Mutations in an antibody Fv against a bacterial tautomerase

An arginine that follows a proline-rich loop marks this site on a tautomerase from Hyphomicrobiales, and three light-chain residues of the starting antibody Fv converge on it. All structures and binding outcomes described here are computed by a structure prediction model, not measured.

Target sequence: MPLLKIHTIEGRTSEEISTLLDVLHRAMVDSFGVPEDDRYQILSQHPADHLRALDTGLGFTRTKKFVLVEIVSRPRPRAQKELFYEKACSGLLRACGIGSTDVMFTFVTNSDEDWSFGLGQAQFLTGAL

Starting design: VH: EVQLQQSGAELVRPGALVKLSCKASGFPFKYATIHWVKQRPEQGLEWIGWITLPSGDAIYDPRFRGKASITADTSSNTAYLQLSSLTSEDAAVYYCATDPEGYRNDGGYWGQGTTLTVSA VL: DIQMTQSPSSLFASLGGKVTITCKASQDINNFLAWFQHKPGKGPRLLIHYASTLQPGIPSRFSGSGSGRDYSFSISNLEPEDIATYYCLQYDHYWTFGGGTKLEIK

Modelled complex:
Amino acid sequence: MPLLKIHTIEGRTSEEISTLLDVLHRAMVDSFGVPEDDRYQILSQHPADHLRALDTGLGFTRTKKFVLVEIVSRPRPRAQKELFYEKACSGLLRACGIGSTDVMFTFVTNSDEDWSFGLGQAQFLTGAL
Amino acid sequence: EVQLQQSGAELVRPGALVKLSCKASGFPFKYATIHWVKQRPEQGLEWIGWITLPSGDAIYDPRFRGKASITADTSSNTAYLQLSSLTSEDAAVYYCATDPEGYRNDGGYWGQGTTLTVSA
Amino acid sequence: DIQMTQSPSSLFASLGGKVTITCKASQDINNFLAWFQHKPGKGPRLLIHYASTLQPGIPSRFSGSGSGRDYSFSISNLEPEDIATYYCLQYDHYWTFGGGTKLEIK
Repeated sequence: MPLLKIHTIEGRTSEEISTLLDVLHRAMVDSFGVPEDDRYQILSQHPADHLRALDTGLGFTRTKKFVLVEIVSRPRPRAQKELFYEKACSGLLRACGIGSTDVMFTFVTNSDEDWSFGLGQAQFLTGAL
Repeated sequence: EVQLQQSGAELVRPGALVKLSCKASGFPFKYATIHWVKQRPEQGLEWIGWITLPSGDAIYDPRFRGKASITADTSSNTAYLQLSSLTSEDAAVYYCATDPEGYRNDGGYWGQGTTLTVSA
Repeated sequence: DIQMTQSPSSLFASLGGKVTITCKASQDINNFLAWFQHKPGKGPRLLIHYASTLQPGIPSRFSGSGSGRDYSFSISNLEPEDIATYYCLQYDHYWTFGGGTKLEIK
């Protein structure tokens, strides 16, 4: 049940945003083996001067198409994370024209007790999930 | 309950091809990852590879590329392991395994195993 | 390519006793380590996942610990049904099994 926080620079239409979010959801389902309806996404668009991303010395240049994807999830094995990076970048290129040098990911790991999906309950602890 | 029911024992000739099956029940197969594992007598467990659903992407240990082919049929909830160009080295017990939630991918449930015998 | 070294390859113990098995990974596996029990004619049974978390229905006399590259598994108050071969599995990057430990009880 990961939460995706997606940060972009302003300028995309609602249709472009919808496509971007659908691509990321498909990549998540295919990489993590979660149900289609496990979908939690927050998109934030920023003025260009409010989102600053360099290349960490890796030797590539970012453009205004830059996307930062933050994934909040319980612990996931390295192979799932690597598969997600690969599938997400492939999908973003094909459907959105976003090259992999404009895509950055980071995971924030938490635990069962850190989730409440509703009703004031921690569903991973009650056994509902 | 979660179950993986594997096909029965196989006796095959060298050079032949065999297709082993693993039928799933009690969990959402369409979101599962199914692993295949080989055990030869007096030897440990060897990971062959996995298939991730619904994409159907298969990943193999390099030692099994060209030997093994992993597929699945979501309409029958069945995963398959195909082994080609059989030799005596392929005689083993083969297991399928899954984590029904897909979250951990740690092999929470296993089939009973299928014994493959290769006779000269 | 992650390698797993499991020790010992076999061991012998008394009913009611305690045994400890270790696994060492060739690199940090971030607690993605599982322990399995395997008996002839049956599929392996998951006992412990994520280094130390007991699978539901597994008795608390089974335990796991460790981090990084070094992991341990213990069975206390040994019972006759504990006669089996035990395997560790790293599942951080694909799957790699340890060589196994054959446990015999008198």

Antibody residues are labelled VH or VL and numbered sequentially along each chain. The arginine, target Arg78, meets VL Gln27, Asp92 and His93.

1. The first round puts phenylalanine in place of VH Tyr31 and glutamate in place of VL Phe32. The tyrosine lies against target Val29, Val34, Pro35 and Glu36, hydrogen bonding to the Glu36 backbone, while VL Phe32 covers target Pro75, Arg76 and Pro77. The variant is predicted to bind much more weakly than the starting design, and no reliable pose emerges. A charge against two prolines is a plausible cause, though the mutations are not separated.

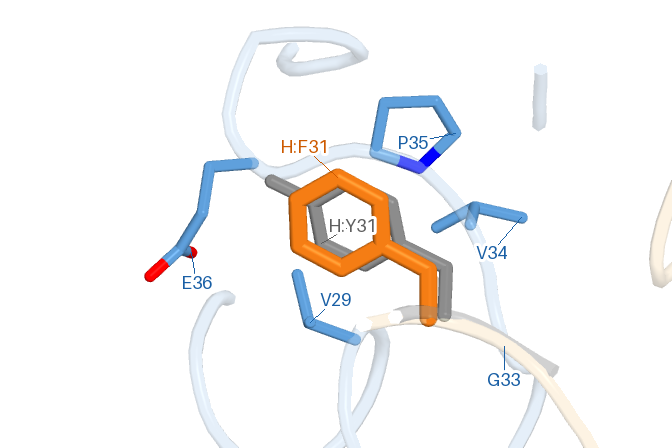
Phenylalanine (orange) in place of VH Tyr31 (gray), overlaid on the earlier pose beside target Val29, Val34, Pro35 and Glu36 (blue). Here and below, any dashes link polar atoms that lie close in one sampled model; the text counts only contacts that most of the models share.

2. Serine in place of VH Tyr31 removes the ring that spans target Val29, Val34, Pro35 and Glu36. This design is predicted to bind more tightly and becomes the running best. Serine touches only Val34 and Pro35, and VH Trp50 loses contact with target Ala79. The lost contacts do not explain a gain, but a small side chain may let the loop sit more comfortably.

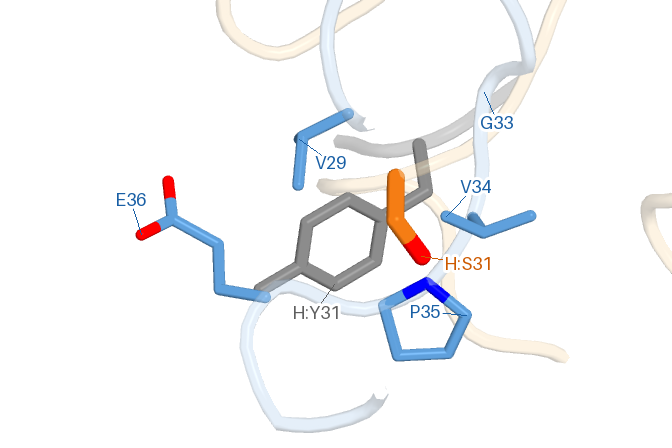
Serine in place of VH Tyr31, with target Val29, Val34, Pro35 and Glu36.

3. This round combines tyrosine in place of VH Ser31, which touches target Val34 and Pro35, with arginine in place of VH Ser55, which rests on target Asp30. The pair is predicted to destabilize the complex greatly. The pose is too uncertain to assign contacts; two large side chains may crowd this surface.

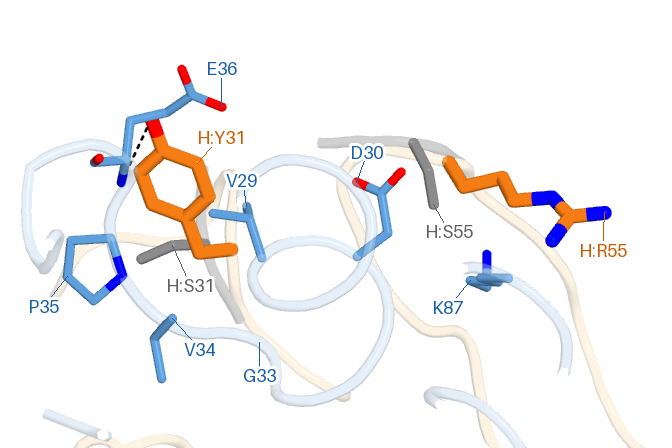
Tyrosine in place of VH Ser31 and arginine in place of VH Ser55, with target Asp30, Val34, Pro35 and Lys87.

4. Threonine in place of VH Ser31, beside target Val34 and Pro35, accompanies arginine in place of VH Tyr103, which leans on target Arg74. The Fv is predicted to bind far more weakly and cannot be placed with confidence. Repulsion between the arginines is possible, but threonine may also contribute.

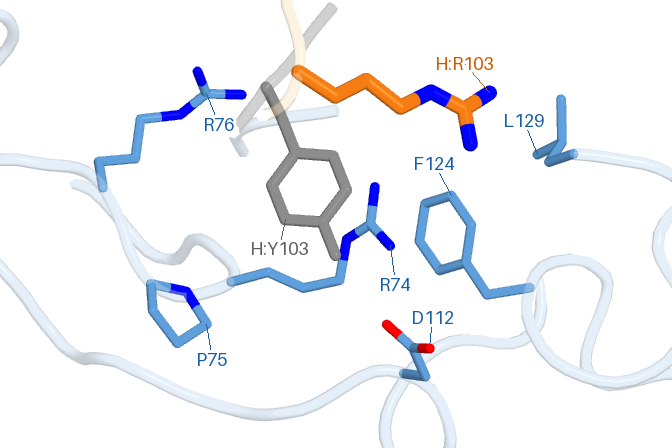
Arginine in place of VH Tyr103, with target Arg74, Arg76 and Asp112.

5. Next come tyrosine in place of VH Ser31, again at target Val34 and Pro35, and tryptophan in place of VH Tyr103, at target Arg74. The result is predicted to bind more weakly. Yet tyrosine reaches target Val29 and Gly33 through Glu36, hydrogen bonding to Glu36, and tryptophan keeps Arg74 while its backbone bonds to target Gln80. These contacts leave the loss unexplained, although it agrees with the preference for serine in round 2.

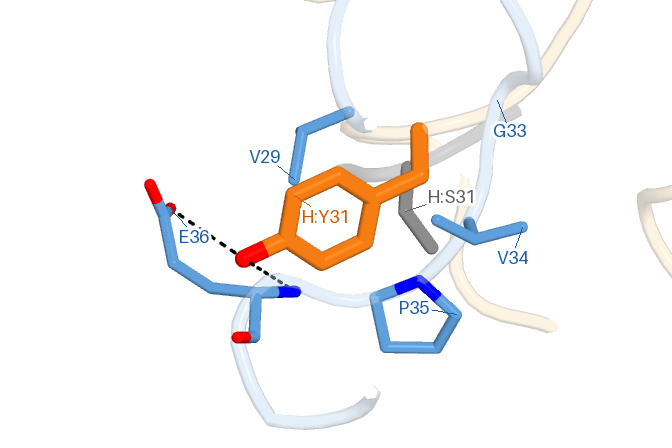
Tyrosine in place of VH Ser31, with target Val29, Gly33, Val34, Pro35 and Glu36.

6. Aspartate in place of VH Leu53 changes a residue that only grazes target Gly33. The mutation is predicted to destabilize the complex severely, leaving no dependable pose. A carboxylate may be costly to strip of water here, or may be repelled by nearby target Asp30.

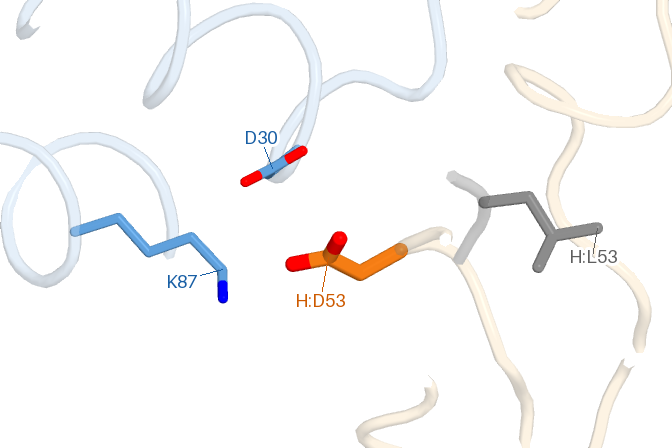
Aspartate in place of VH Leu53, overlaid on the earlier pose with target Asp30 and Lys87.

7. This round puts tyrosine in place of VL His93, which lies against target Arg78 and Ala79 and hydrogen bonds to target Glu82. Predicted to stabilize the complex, the mutation joins VH Ser31 in the running best. Tyrosine keeps both packing contacts without the hydrogen bond, so its broader ring may cover the arginine and alanine better.

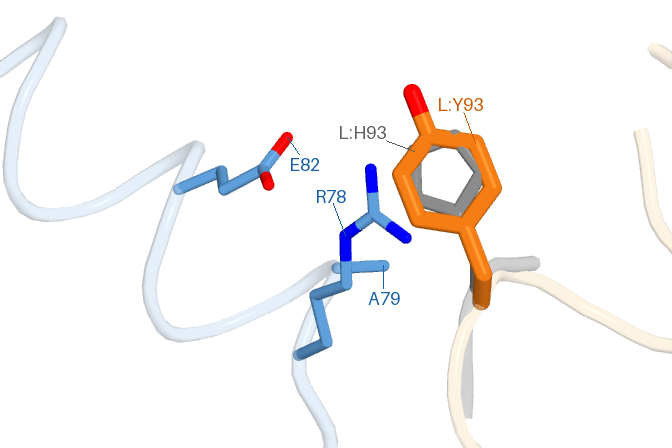
Tyrosine in place of VL His93, with target Arg78, Ala79 and Glu82.

8. Arginine in place of VH Asn105 lengthens a side chain that touches target Gln80. The variant is predicted to bind much more weakly. Arginine retains Gln80 and adds a hydrogen bond to the backbone of target Ser31, so the contacts offer no explanation. Confining a long, charged group may cost more than that bond returns.

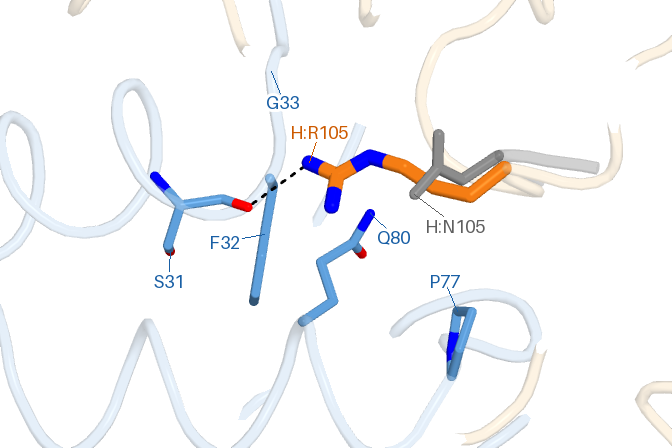
Arginine in place of VH Asn105, with target Ser31 and Gln80.

9. With aspartate in place of VH Ser55, a neighbour of target Asp30, the Fv is predicted to bind more weakly. Aspartate gains a salt bridge to target Lys87 but sits against the like charge of Asp30. Meanwhile VH Ser31 loses target Val34 and VH Pro54 loses target Val29, suggesting that a larger, charged residue disturbs the surrounding fit.

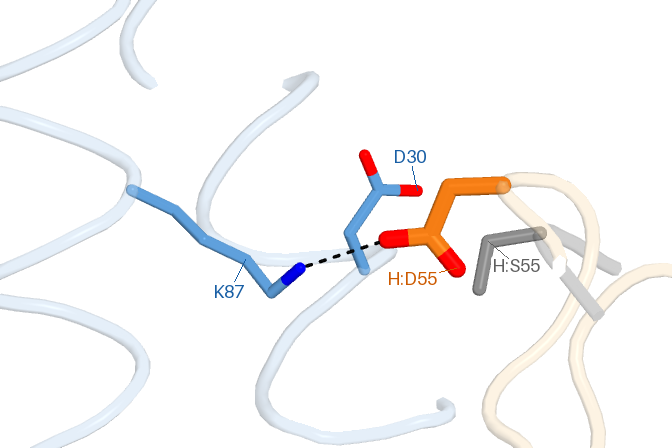
Aspartate in place of VH Ser55, with target Asp30 and Lys87.

10. Serine in place of VH Ala32, which brushes target Gly33, is paired with methionine in place of VL Tyr94, which rests on target Ala79. Together they are predicted to destabilize the complex. Serine stays at the fringe of Gly33 and methionine scarcely reaches Ala79, although VH Trp50 regains that alanine. Loss of aromatic packing is a possible cause, but neither mutation is tested alone.

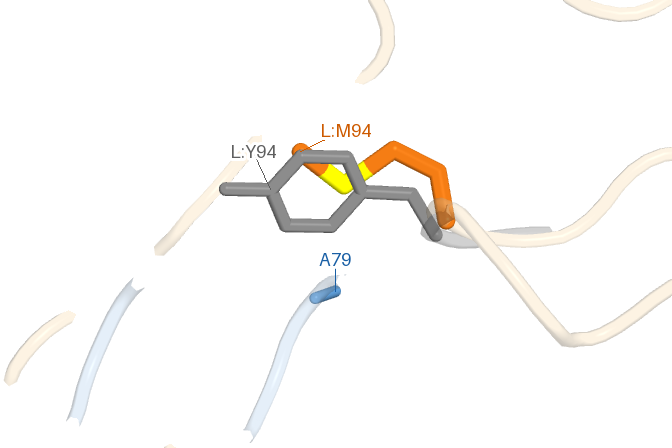
Methionine in place of VL Tyr94, with target Ala79.

11. Histidine in place of VH Ile59 alters a contact with target Leu83. This design is predicted to bind more weakly. Histidine finds no lasting partner, and VH Ser31 loses target Pro35. The leucine probably suits an aliphatic neighbour better than a polar ring.

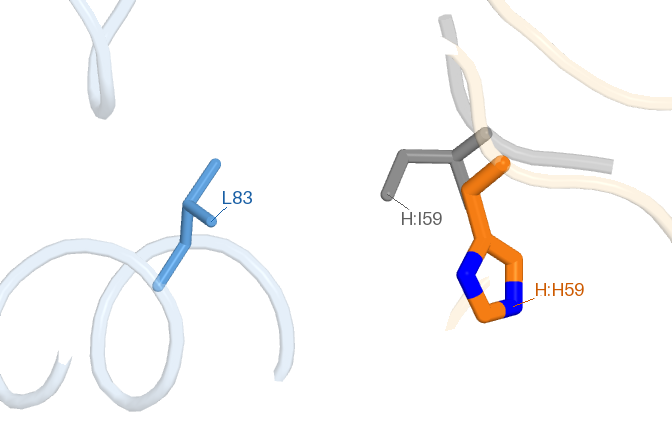
Histidine in place of VH Ile59, with target Leu83.

12. Phenylalanine goes in place of both VH Tyr103, at target Arg74, and VL Tyr93, at target Arg78 and Ala79. The double mutation is predicted to destabilize the complex greatly and yields no trustworthy pose. At least one hydroxyl appears to matter, though the earlier contacts do not show which or why.

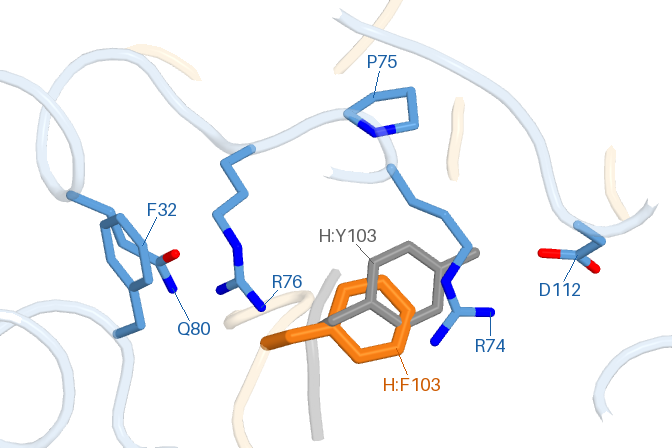
Phenylalanine in place of VH Tyr103, with target Arg74, Gln80 and Asp112.

13. This round puts leucine in place of VH Ile34, which has no persistent target contact, and isoleucine in place of VH Leu53, which skims target Gly33. The variant is predicted to bind more tightly, and both mutations enter the running best. Neither new residue holds onto the target, but VH Trp50 gains target Gln80 and VH Pro54 gains target Gly33. One or both mutations may act indirectly by repositioning the loops.

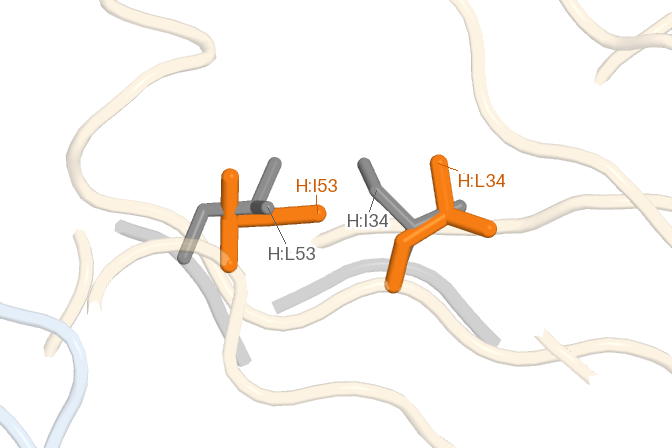
Leucine in place of VH Ile34 and isoleucine in place of VH Leu53, with no target residue close enough to draw.

14. Alanine in place of VH Thr52 trims a side chain lying against target Asp30. The Fv is predicted to bind far more weakly, and its placement becomes uncertain. Threonine's hydroxyl, its branched shape or both may support this contact.

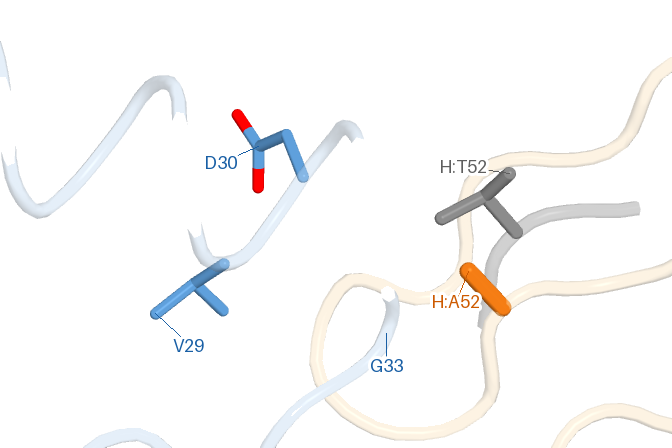
Alanine in place of VH Thr52, with target Val29, Asp30 and Gly33.

15. Isoleucine in place of VH Thr52 sets another branched residue beside target Asp30. It is predicted to destabilize the complex sharply. The Asp30 contact survives and the VH Gly102 backbone bonds to target Gln80, but VH Trp50 and Asn105 both lose that glutamine. Taken with round 14, this suggests that threonine's polarity and modest size matter more than branching alone.

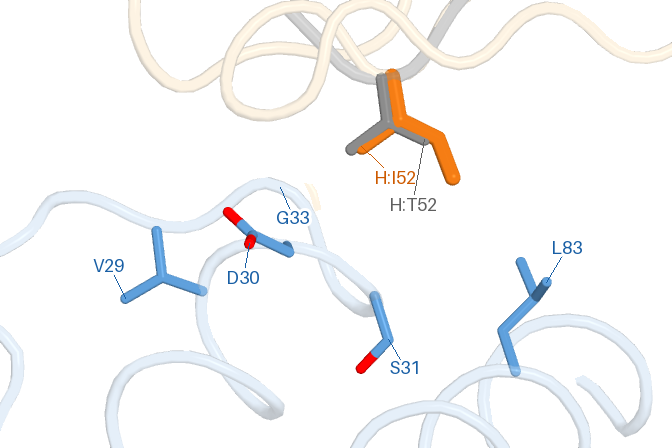
Isoleucine in place of VH Thr52, with target Val29, Asp30 and Leu83.

16. Arginine in place of VH Ser55, which touches target Asp30, now comes alone. The variant is predicted to bind much more weakly. Arginine forms a salt bridge with Asp30, but VH Trp50 and Asn105 lose target Gln80, and VH Pro54 loses target Gly33. As in round 9, a new ion pair seems to come at the expense of neighbouring packing.

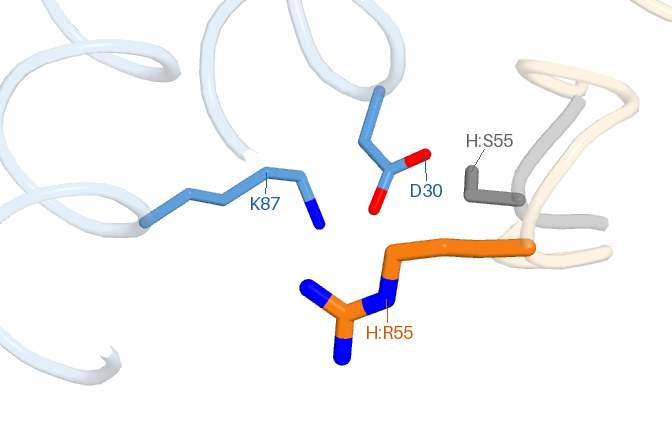
Arginine in place of VH Ser55, with target Asp30 and Lys87.

The best design overall comes from round 13 and carries VH Ser31, Leu34 and Ile53 with VL Tyr93. It is predicted to bind much more tightly than the starting design, through a confidently modelled interface.

Final design: VH: EVQLQQSGAELVRPGALVKLSCKASGFPFKSATLHWVKQRPEQGLEWIGWITIPSGDAIYDPRFRGKASITADTSSNTAYLQLSSLTSEDAAVYYCATDPEGYRNDGGYWGQGTTLTVSA VL: DIQMTQSPSSLFASLGGKVTITCKASQDINNFLAWFQHKPGKGPRLLIHYASTLQPGIPSRFSGSGSGRDYSFSISNLEPEDIATYYCLQYDYYWTFGGGTKLEIK

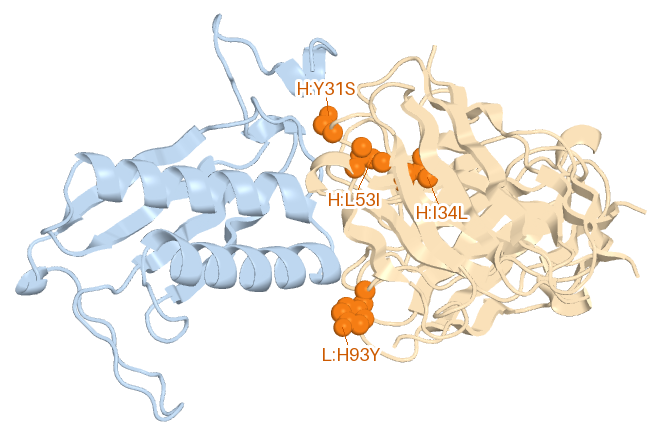
The whole final complex, with the target pale blue, the Fv pale orange and side chains that differ from the start as orange spheres.

The predictions favor aromatic side chains along the target stretch from Arg74 to Ala79: VH Tyr103 at Arg74, VL Phe32 and Tyr50 over the proline-rich loop, and VL Tyr93 and Tyr94 at the start of the helix. Hydrogen bonds from VL Gln27 and Asp92 to target Arg78, and a salt bridge from VH Asp57 to target Lys87, also appear in the model, though no round mutates them.

Near target Val29 to Pro35, the predictions favor small, neutral, polar residues: serine at VH 31 and 55, and threonine at VH 52. They also favor aliphatic VH Ile59 against target Leu83, compact VH Asn105 alongside VH Trp50 at target Gln80, and VH Leu34 with Ile53 as a supporting pair. They disfavor new charges at VH 53, 55 and 105, even where a salt bridge or hydrogen bond results, and the joint removal of the hydroxyls from VH Tyr103 and VL Tyr93.